A binder at this site faced a mixed chemical problem: an exposed strand offered backbone hydrogen bonds, but the nonpolar side chains beside it lay among both acidic and basic groups. The target was a RelE/ParE family toxin from a type II toxin-antitoxin system of Methanococcus.

Target sequence: MEIEEFLEIIKTLSKTNYELTEHFVHRLEERNFKFDELYNIIKTKKCKGIINQNSDTFKLYYEYDSKKDIILVIAYRFNKFYFISPIPQDSKRRTKHE

Starting minibinder, 94 residues: MTLDEALREARSIFRRALERKGKSQGEIEKYMGMLNEKSEQIVRAAEKVEKVEPEEEYDLEEETVIIRVNGKKVLFIDLKKGTVTASLNMSANQ

The predicted pose of the binder on its target:
């Protein structure tokens, strides 16, 4: 699946077509994130960027707040979204390194 | 993904960006020619590398496409300016 295809298909995310991995849940608890908050970010905010290394797994960058971005590692398999990892990142980091 | 797949997607993204900016067909073919030349160089350089692990990044805010091989940036496309830069060094591991 190509990057542009994934950017379209993530718009179909709903309350019925995702699963959270054990790793994802553990990271949410460590970082005191709520999944409903991250879900709402995907549904309402503009995607800032996307990385692909594997055929079905993507890193999506979103603004979390004024100081941080959130990177969501998501796979699309068997018509479901698998949330693999939430990674907070300082919002200045992308512009400095690129 | 394969390096050929990443390069094919980069060409698709670049062509669409040129079309959105209203470039003529002749201008588009000139810009695409530059990307194709760099892509051929990258493919030839990758033939000398034992393990090729590509990564493609599309930055929607800065309007850039980056392809990395084994952690090294090998292709940089500035979609705003229509410029293409290549680096053929792929041998280092992260």
């Amino acid at each position: 699946m190509e990057i542009e295809e994934f950017l379209e298909i993530i718009k179909t995310l709903s309350k019925t077509n995702y699963e959270l991995t054990e790793h994802f849940v553990h990271r949410l608890e460590e970082r005191n994130f709520k999944f409903d908050e991250l879900y709402n970010i995907i549904k309402t905010k503009k995607c800032k960027g996307i990385i692909n290394q594997n055929s079905d797994t993507f890193k999506l960058y979103y603004e979390y707040d004024s100081k941080k971005d959130i990177i969501l590692v998501i796979a699309y398999r068997f018509n479901k979204f698998y949330f693999i990892s939430p990674i907070p990142q300082d919002s200045k980091r992308r512009t400095k390194h690129e | 993904m394969t390096l050929d797949e990443a390069l094919r997607e980069a060409r698709s993204i670049f062509r669409r960006a040129l079309e959105r900016k209203g470039k003529s067909q002749g201008e588009i073919e000139k810009y695409m020619g530059m990307l194709n030349e760099k892509s051929e160089q990258i493919v030839r350089a990758a033939e000398k590398v034992e393990k090729v692990e590509p990564e493609e990044e599309y930055d929607l805010e800065e309007e850039t496409v980056i392809i990395r091989v084994n952690g090294k940036k090998v292709l940089f496309i500035d979609l705003k300016k229509g410029t293409v830069t290549a680096s053929l060094n792929m041998s280092a591991n992260q």

All structures and outcomes here came from computational prediction, and none was measured.

In the starting model, the binder's first strand and the following loop paired with the target backbone at Lys48, Ile50 and Asn52. Its first helix lay against target Glu2, Ile3 and Glu4. Each mutant was built on, and compared with, the best design so far, and all mutations refer to the binder.

In the p.Glu56Ser mutant, the predicted interaction with the target was preserved. This first-strand position lost its packing against target Ile3 but kept its backbone hydrogen bond to Asn52, suggesting that the glutamate side chain had contributed little overall. Glu56 stayed.

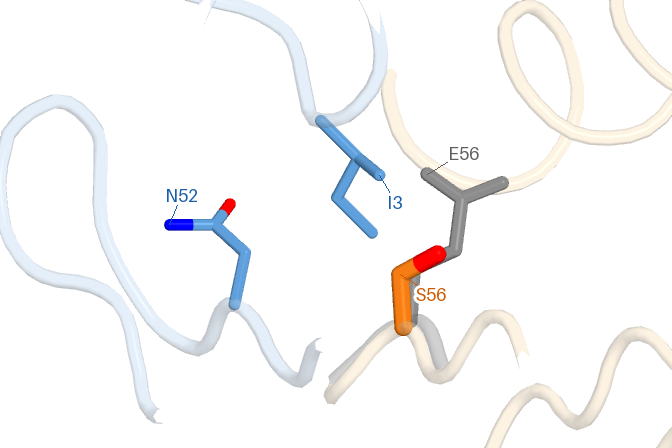
The p.Glu56Ser site beside target Ile3 and Asn52, with the old side chain gray, the new one orange and target residues blue. Here and below, any dashes link polar atoms that lie close in one sampled model; the discussion ignores those that don't recur across predictions.

For p.Asp59Gln, the prediction was favorable. Further along the strand, aspartate had formed a salt bridge with target Arg94, whereas glutamine only grazed Lys48, Gly49, Arg94 and His97. Binder Lys73 gained a salt bridge with target Glu98, which may have compensated. This mutant became the best design so far.

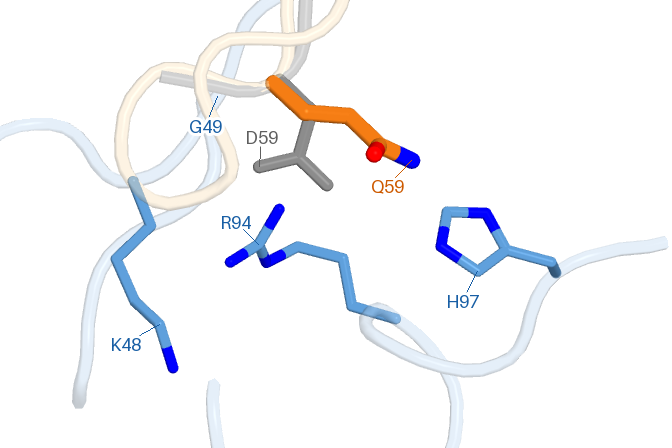
The p.Asp59Gln site with target Lys48, Gly49, Arg94 and His97.

When we introduced p.Lys73Arg, we saw steady predicted binding. On the third strand, either cation lay against target Glu98 and formed a salt bridge with it, so the two seemed interchangeable. Lysine was retained.

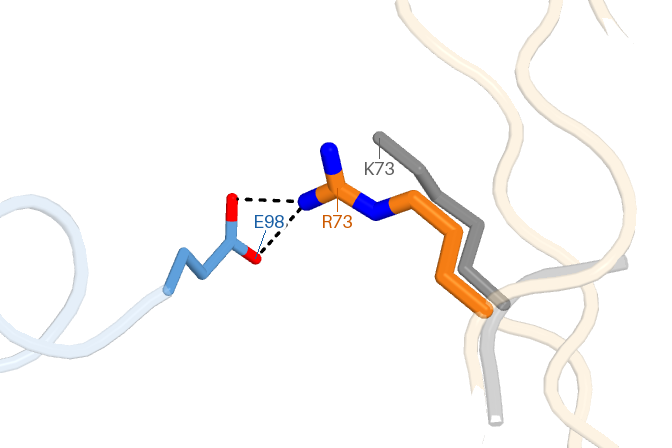
The p.Lys73Arg site beside target Glu98.

In the p.Ile13Arg + p.Glu57Leu + p.Glu61Asp mutant, the modelled interaction was greatly weakened. The original residues had rested against target Glu4, Ile51 and Lys48, respectively. The mutant could not be placed reliably on the target, so contacts offered no explanation, and it was dropped.

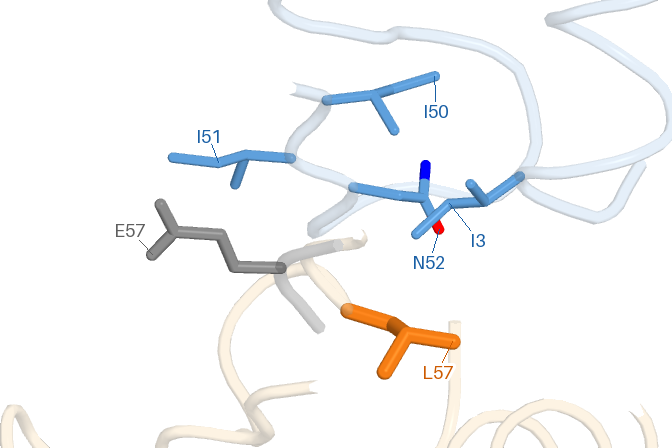
The p.Glu57Leu site, overlaid on the earlier pose, with target Ile3, Ile50, Ile51 and Asn52.

For p.Glu56Ile + p.Glu57Ser + p.Leu60Lys, the prediction was strongly unfavorable, and none was kept. No dependable binding arrangement emerged. Loop residue Leu60 had nestled against target Leu7, Cys47, Lys48 and Gly49, where burying a charge could be costly, but the two strand mutations might also have contributed.

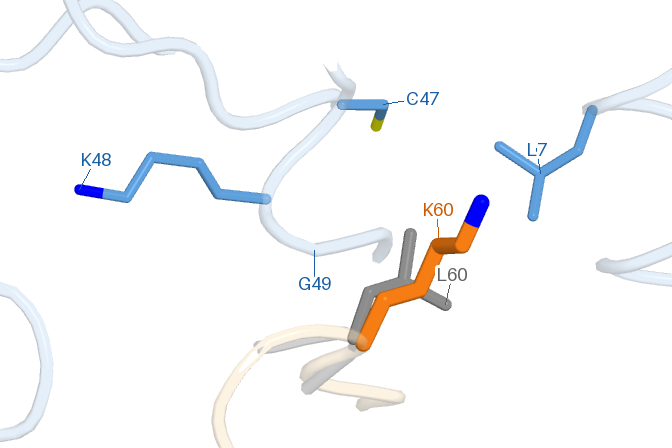
The p.Leu60Lys site with target Leu7, Cys47, Lys48 and Gly49.

Introducing p.Glu9Asn + p.Glu56Ile + p.Gln59Asp gave tighter predicted binding. In the first helix, Glu9 had held a negative charge near target Glu2 and Glu4. Neutral asparagine presumably eased that repulsion while still hydrogen bonding to the Ile3 backbone. Binder Ile56, whose branched side chain suits a strand, kept the backbone pairing and packed against target Asn52 as well as Ile3.

Restoring Asp59 recovered the salt bridge to target Arg94. Binder Arg20 gained one to target Glu4, while binder Lys73 lost its own. No single mutation could take the credit, and all three were carried forward.

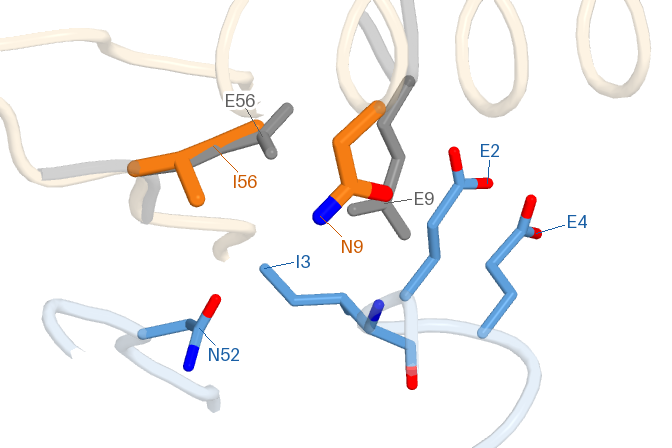
The p.Glu56Ile and p.Glu9Asn sites with target Glu2, Ile3, Glu4 and Asn52.

In the p.Arg8Glu + p.Asn9Ile + p.Lys73Arg mutant, the computed interaction was much weaker. Glu8 lost arginine's faint contact with target Glu2, and the Ile9 side chain could pack against target Ile3 but not hydrogen bond to it. New contacts from Arg73 to target Thr95 through Glu98 apparently could not compensate, and the set was discarded.

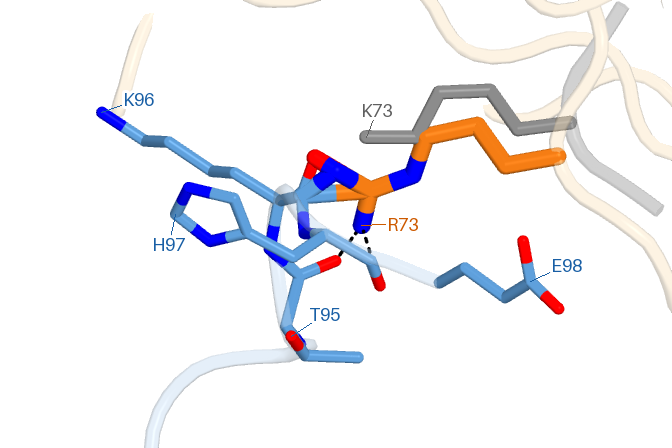
The p.Lys73Arg site with target Thr95, Lys96, His97 and Glu98.

For p.Ile56Met, the prediction was strongly unfavorable. Methionine still touched target Ile3 and kept the backbone bond to Asn52, but no longer packed against Asn52. The binder's Asn9 hydrogen bond and Arg20 salt bridge also disappeared, suggesting that a longer, more flexible side chain here disturbed the seating of the helix. Ile56 stayed.

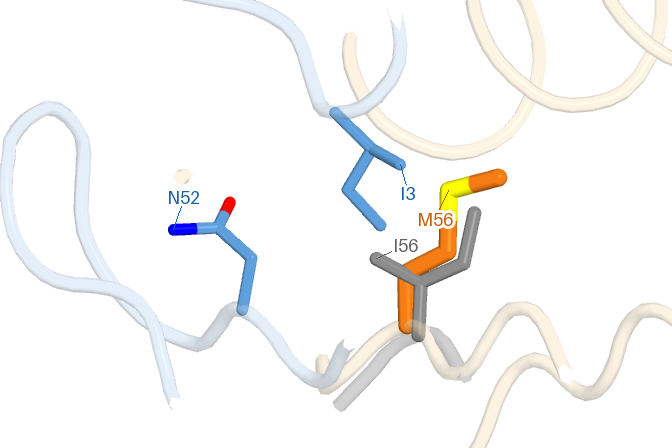
The p.Ile56Met site beside target Ile3 and Asn52.

When we introduced p.Arg16Lys, predicted binding held steady. Lysine on the first helix formed a salt bridge with target Glu4, which arginine had only skimmed. An exposed ion pair competes with water, perhaps explaining the lack of benefit. Arg16 remained.

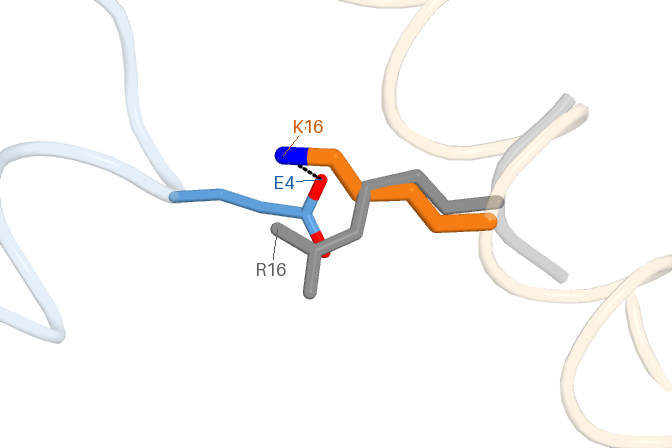
The p.Arg16Lys site beside target Glu4.

In the p.Arg8Lys + p.Glu61Lys + p.Arg68Asp mutant, the predicted interaction was weakened. Reversing the charge at loop position 61 removed a salt bridge to target Arg94 and exchanged packing against Lys48 for a backbone hydrogen bond. On the second strand, Asp68 lost arginine's hydrogen bond to the target His97 backbone. The set was not kept.

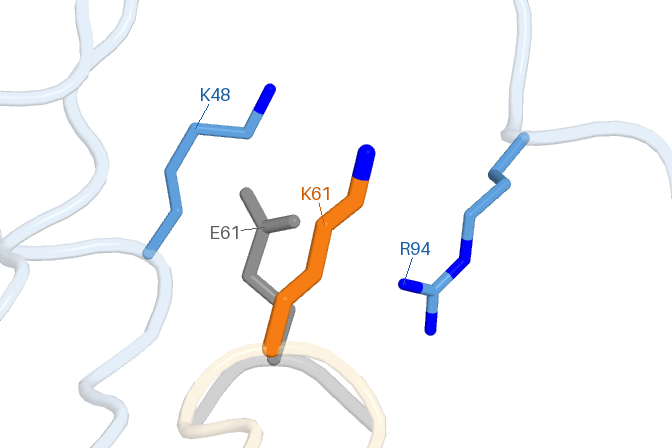
The p.Glu61Lys site with target Lys48 and Arg94.

Alone, p.Arg8Lys had essentially no predicted effect and was not adopted. Both side chains merely brushed target Glu2. This pointed to one or both charge reversals as the source of the preceding loss.

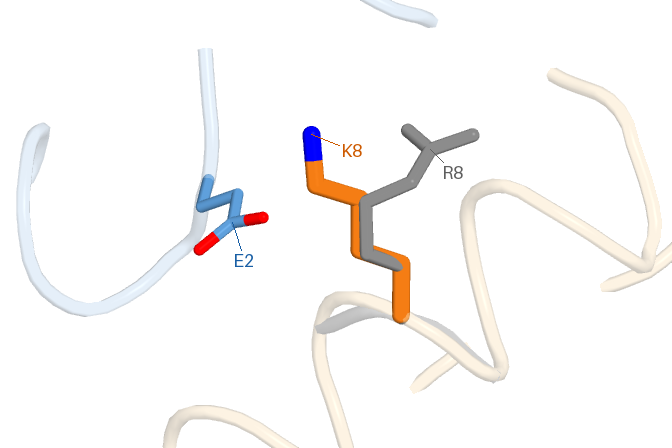
The p.Arg8Lys site beside target Glu2.

Introducing p.Asn9His gave much looser predicted binding. Histidine still lay against target Glu2 but lost the hydrogen bond to Ile3, while binder Met1 and Glu55 each lost a contact with target Gln53. The bulkier ring probably could not reproduce the small amide's geometry, and Asn9 stayed.

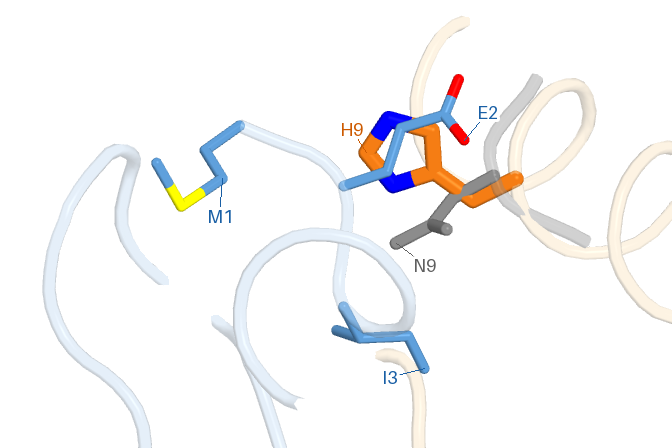
The p.Asn9His site with target Met1, Glu2 and Ile3.

In the p.Asn9Lys + p.Arg16Lys + p.Leu60Lys mutant, the modelled interaction was greatly weakened. Lys9 hydrogen bonded to target Met1 and Asn52 instead of Ile3. Lys60 kept its backbone bond but lost leucine's packing against target Leu7, Cys47 and Lys48. Since p.Arg16Lys alone had been neutral, the other two were likelier causes. None was kept.

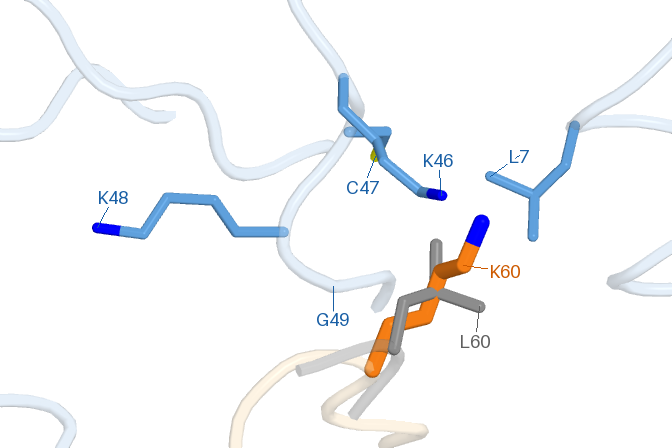
The p.Leu60Lys site with target Leu7 and Lys46 through Gly49.

For p.Pro54Lys + p.Leu60Trp + p.Arg68Gln, the prediction was strongly unfavorable, and the set was dropped. Pro54 had scarcely reached target Gln53. Tryptophan may have overfilled the leucine site, and glutamine may have fallen short of target His97, but without a reliable model of the complex these remained guesses.

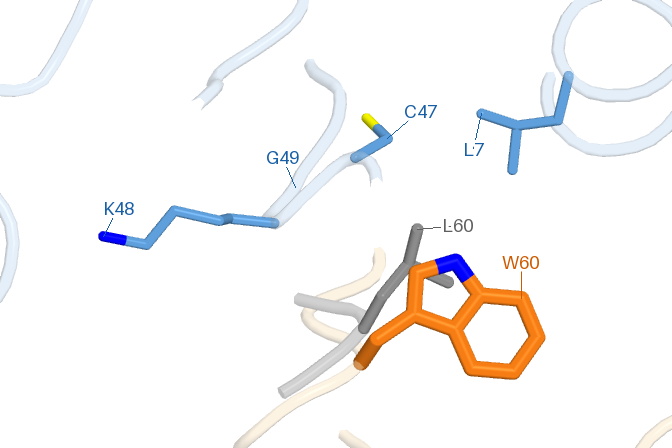
The p.Leu60Trp site, overlaid on the earlier pose, with target Leu7, Cys47, Lys48 and Gly49.

When we introduced p.Met1Asn + p.Ile13Arg + p.Ile66Asn, we saw far looser predicted binding, with no trustworthy placement. Met1 had packed against target Asn52 through Asn54, and Ile13 against target Ile3 and Glu4. Ile66 had no consistent target contact, so a polar residue there might have harmed the binder's own fold. All three nonpolar residues stayed.

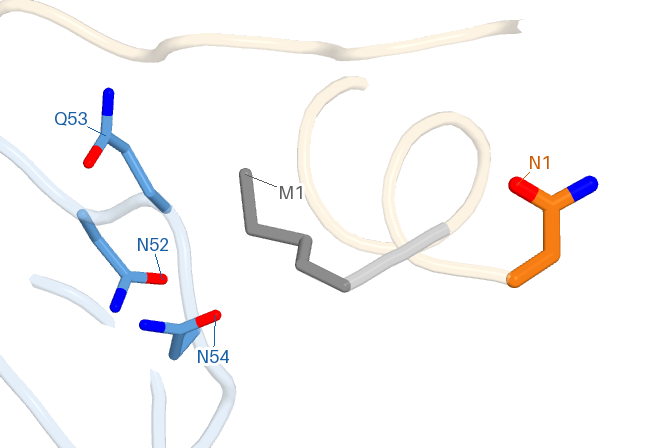
The p.Met1Asn site, overlaid on the earlier pose, with target Asn52, Gln53 and Asn54.

In the p.Asn9Ile + p.Tyr58Met + p.Leu60Asn mutant, the computed interaction was much weaker. Met58 kept the strand's backbone bond to target Ile50 and its contact with Ile3, adding packing against Glu4 and Ile50. However, Ile9 lacked the hydrogen bond to target Ile3, and Asn60 traded packing against target Leu7 and Cys47 for a hydrogen bond to the Cys47 backbone. Either loss could have mattered, and the set was discarded.

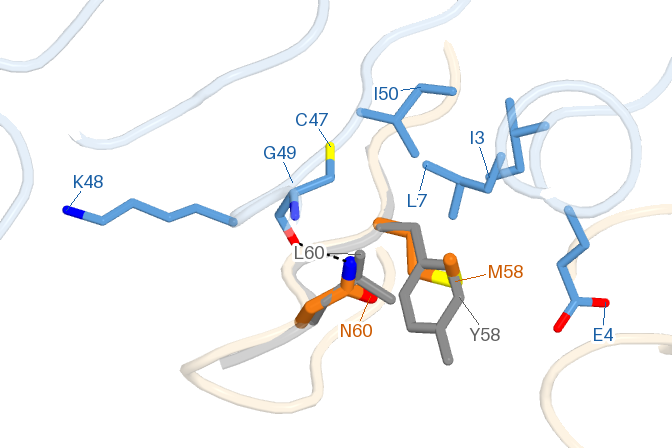
The p.Tyr58Met and p.Leu60Asn sites with target Ile3, Glu4, Leu7 and Cys47 through Ile50.

The best design overall differed from the start by p.Glu9Asn + p.Glu56Ile, position 59 having returned to aspartate. It was predicted to bind far better than the start, with a confidently modelled interface.

Final sequence: MTLDEALRNARSIFRRALERKGKSQGEIEKYMGMLNEKSEQIVRAAEKVEKVEPEIEYDLEEETVIIRVNGKKVLFIDLKKGTVTASLNMSANQ

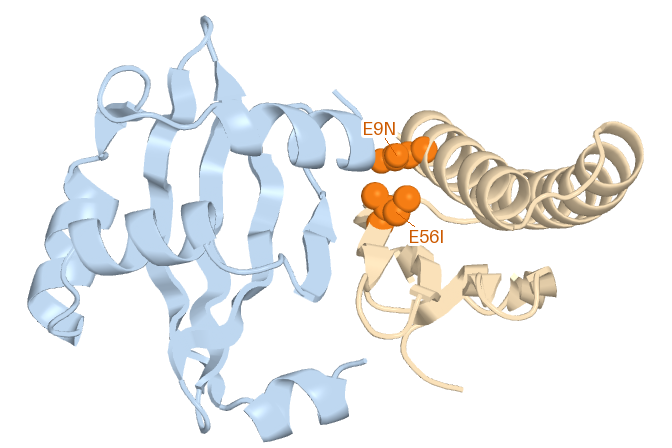
The final complex, with the target pale blue, the binder pale orange and the side chains changed from the start as orange spheres.

The predictions favored a binder strand paired with target Lys48 through Asn52, carrying branched, nonpolar Ile56 and followed by Leu60 against target Leu7 and Cys47. On the helix they favored small, neutral Asn9, which reached the target Ile3 backbone between two glutamates. Binder Met1, Ile13 and Tyr58 supplied further packing, Arg20 paired with target Glu4, and Asp59 and Glu61 paired with target Arg94, although glutamine had also served at 59.

Exchanges between lysine and arginine at binder positions 8, 16 and 73 mattered little. The clearest things to avoid were histidine at 9 and methionine at 56. On the less direct evidence of combined mutations, the predictions also disfavored charged or nonpolar residues at 9, polar or oversized ones at 60, arginine at 13, and charge reversals at 61 and 68.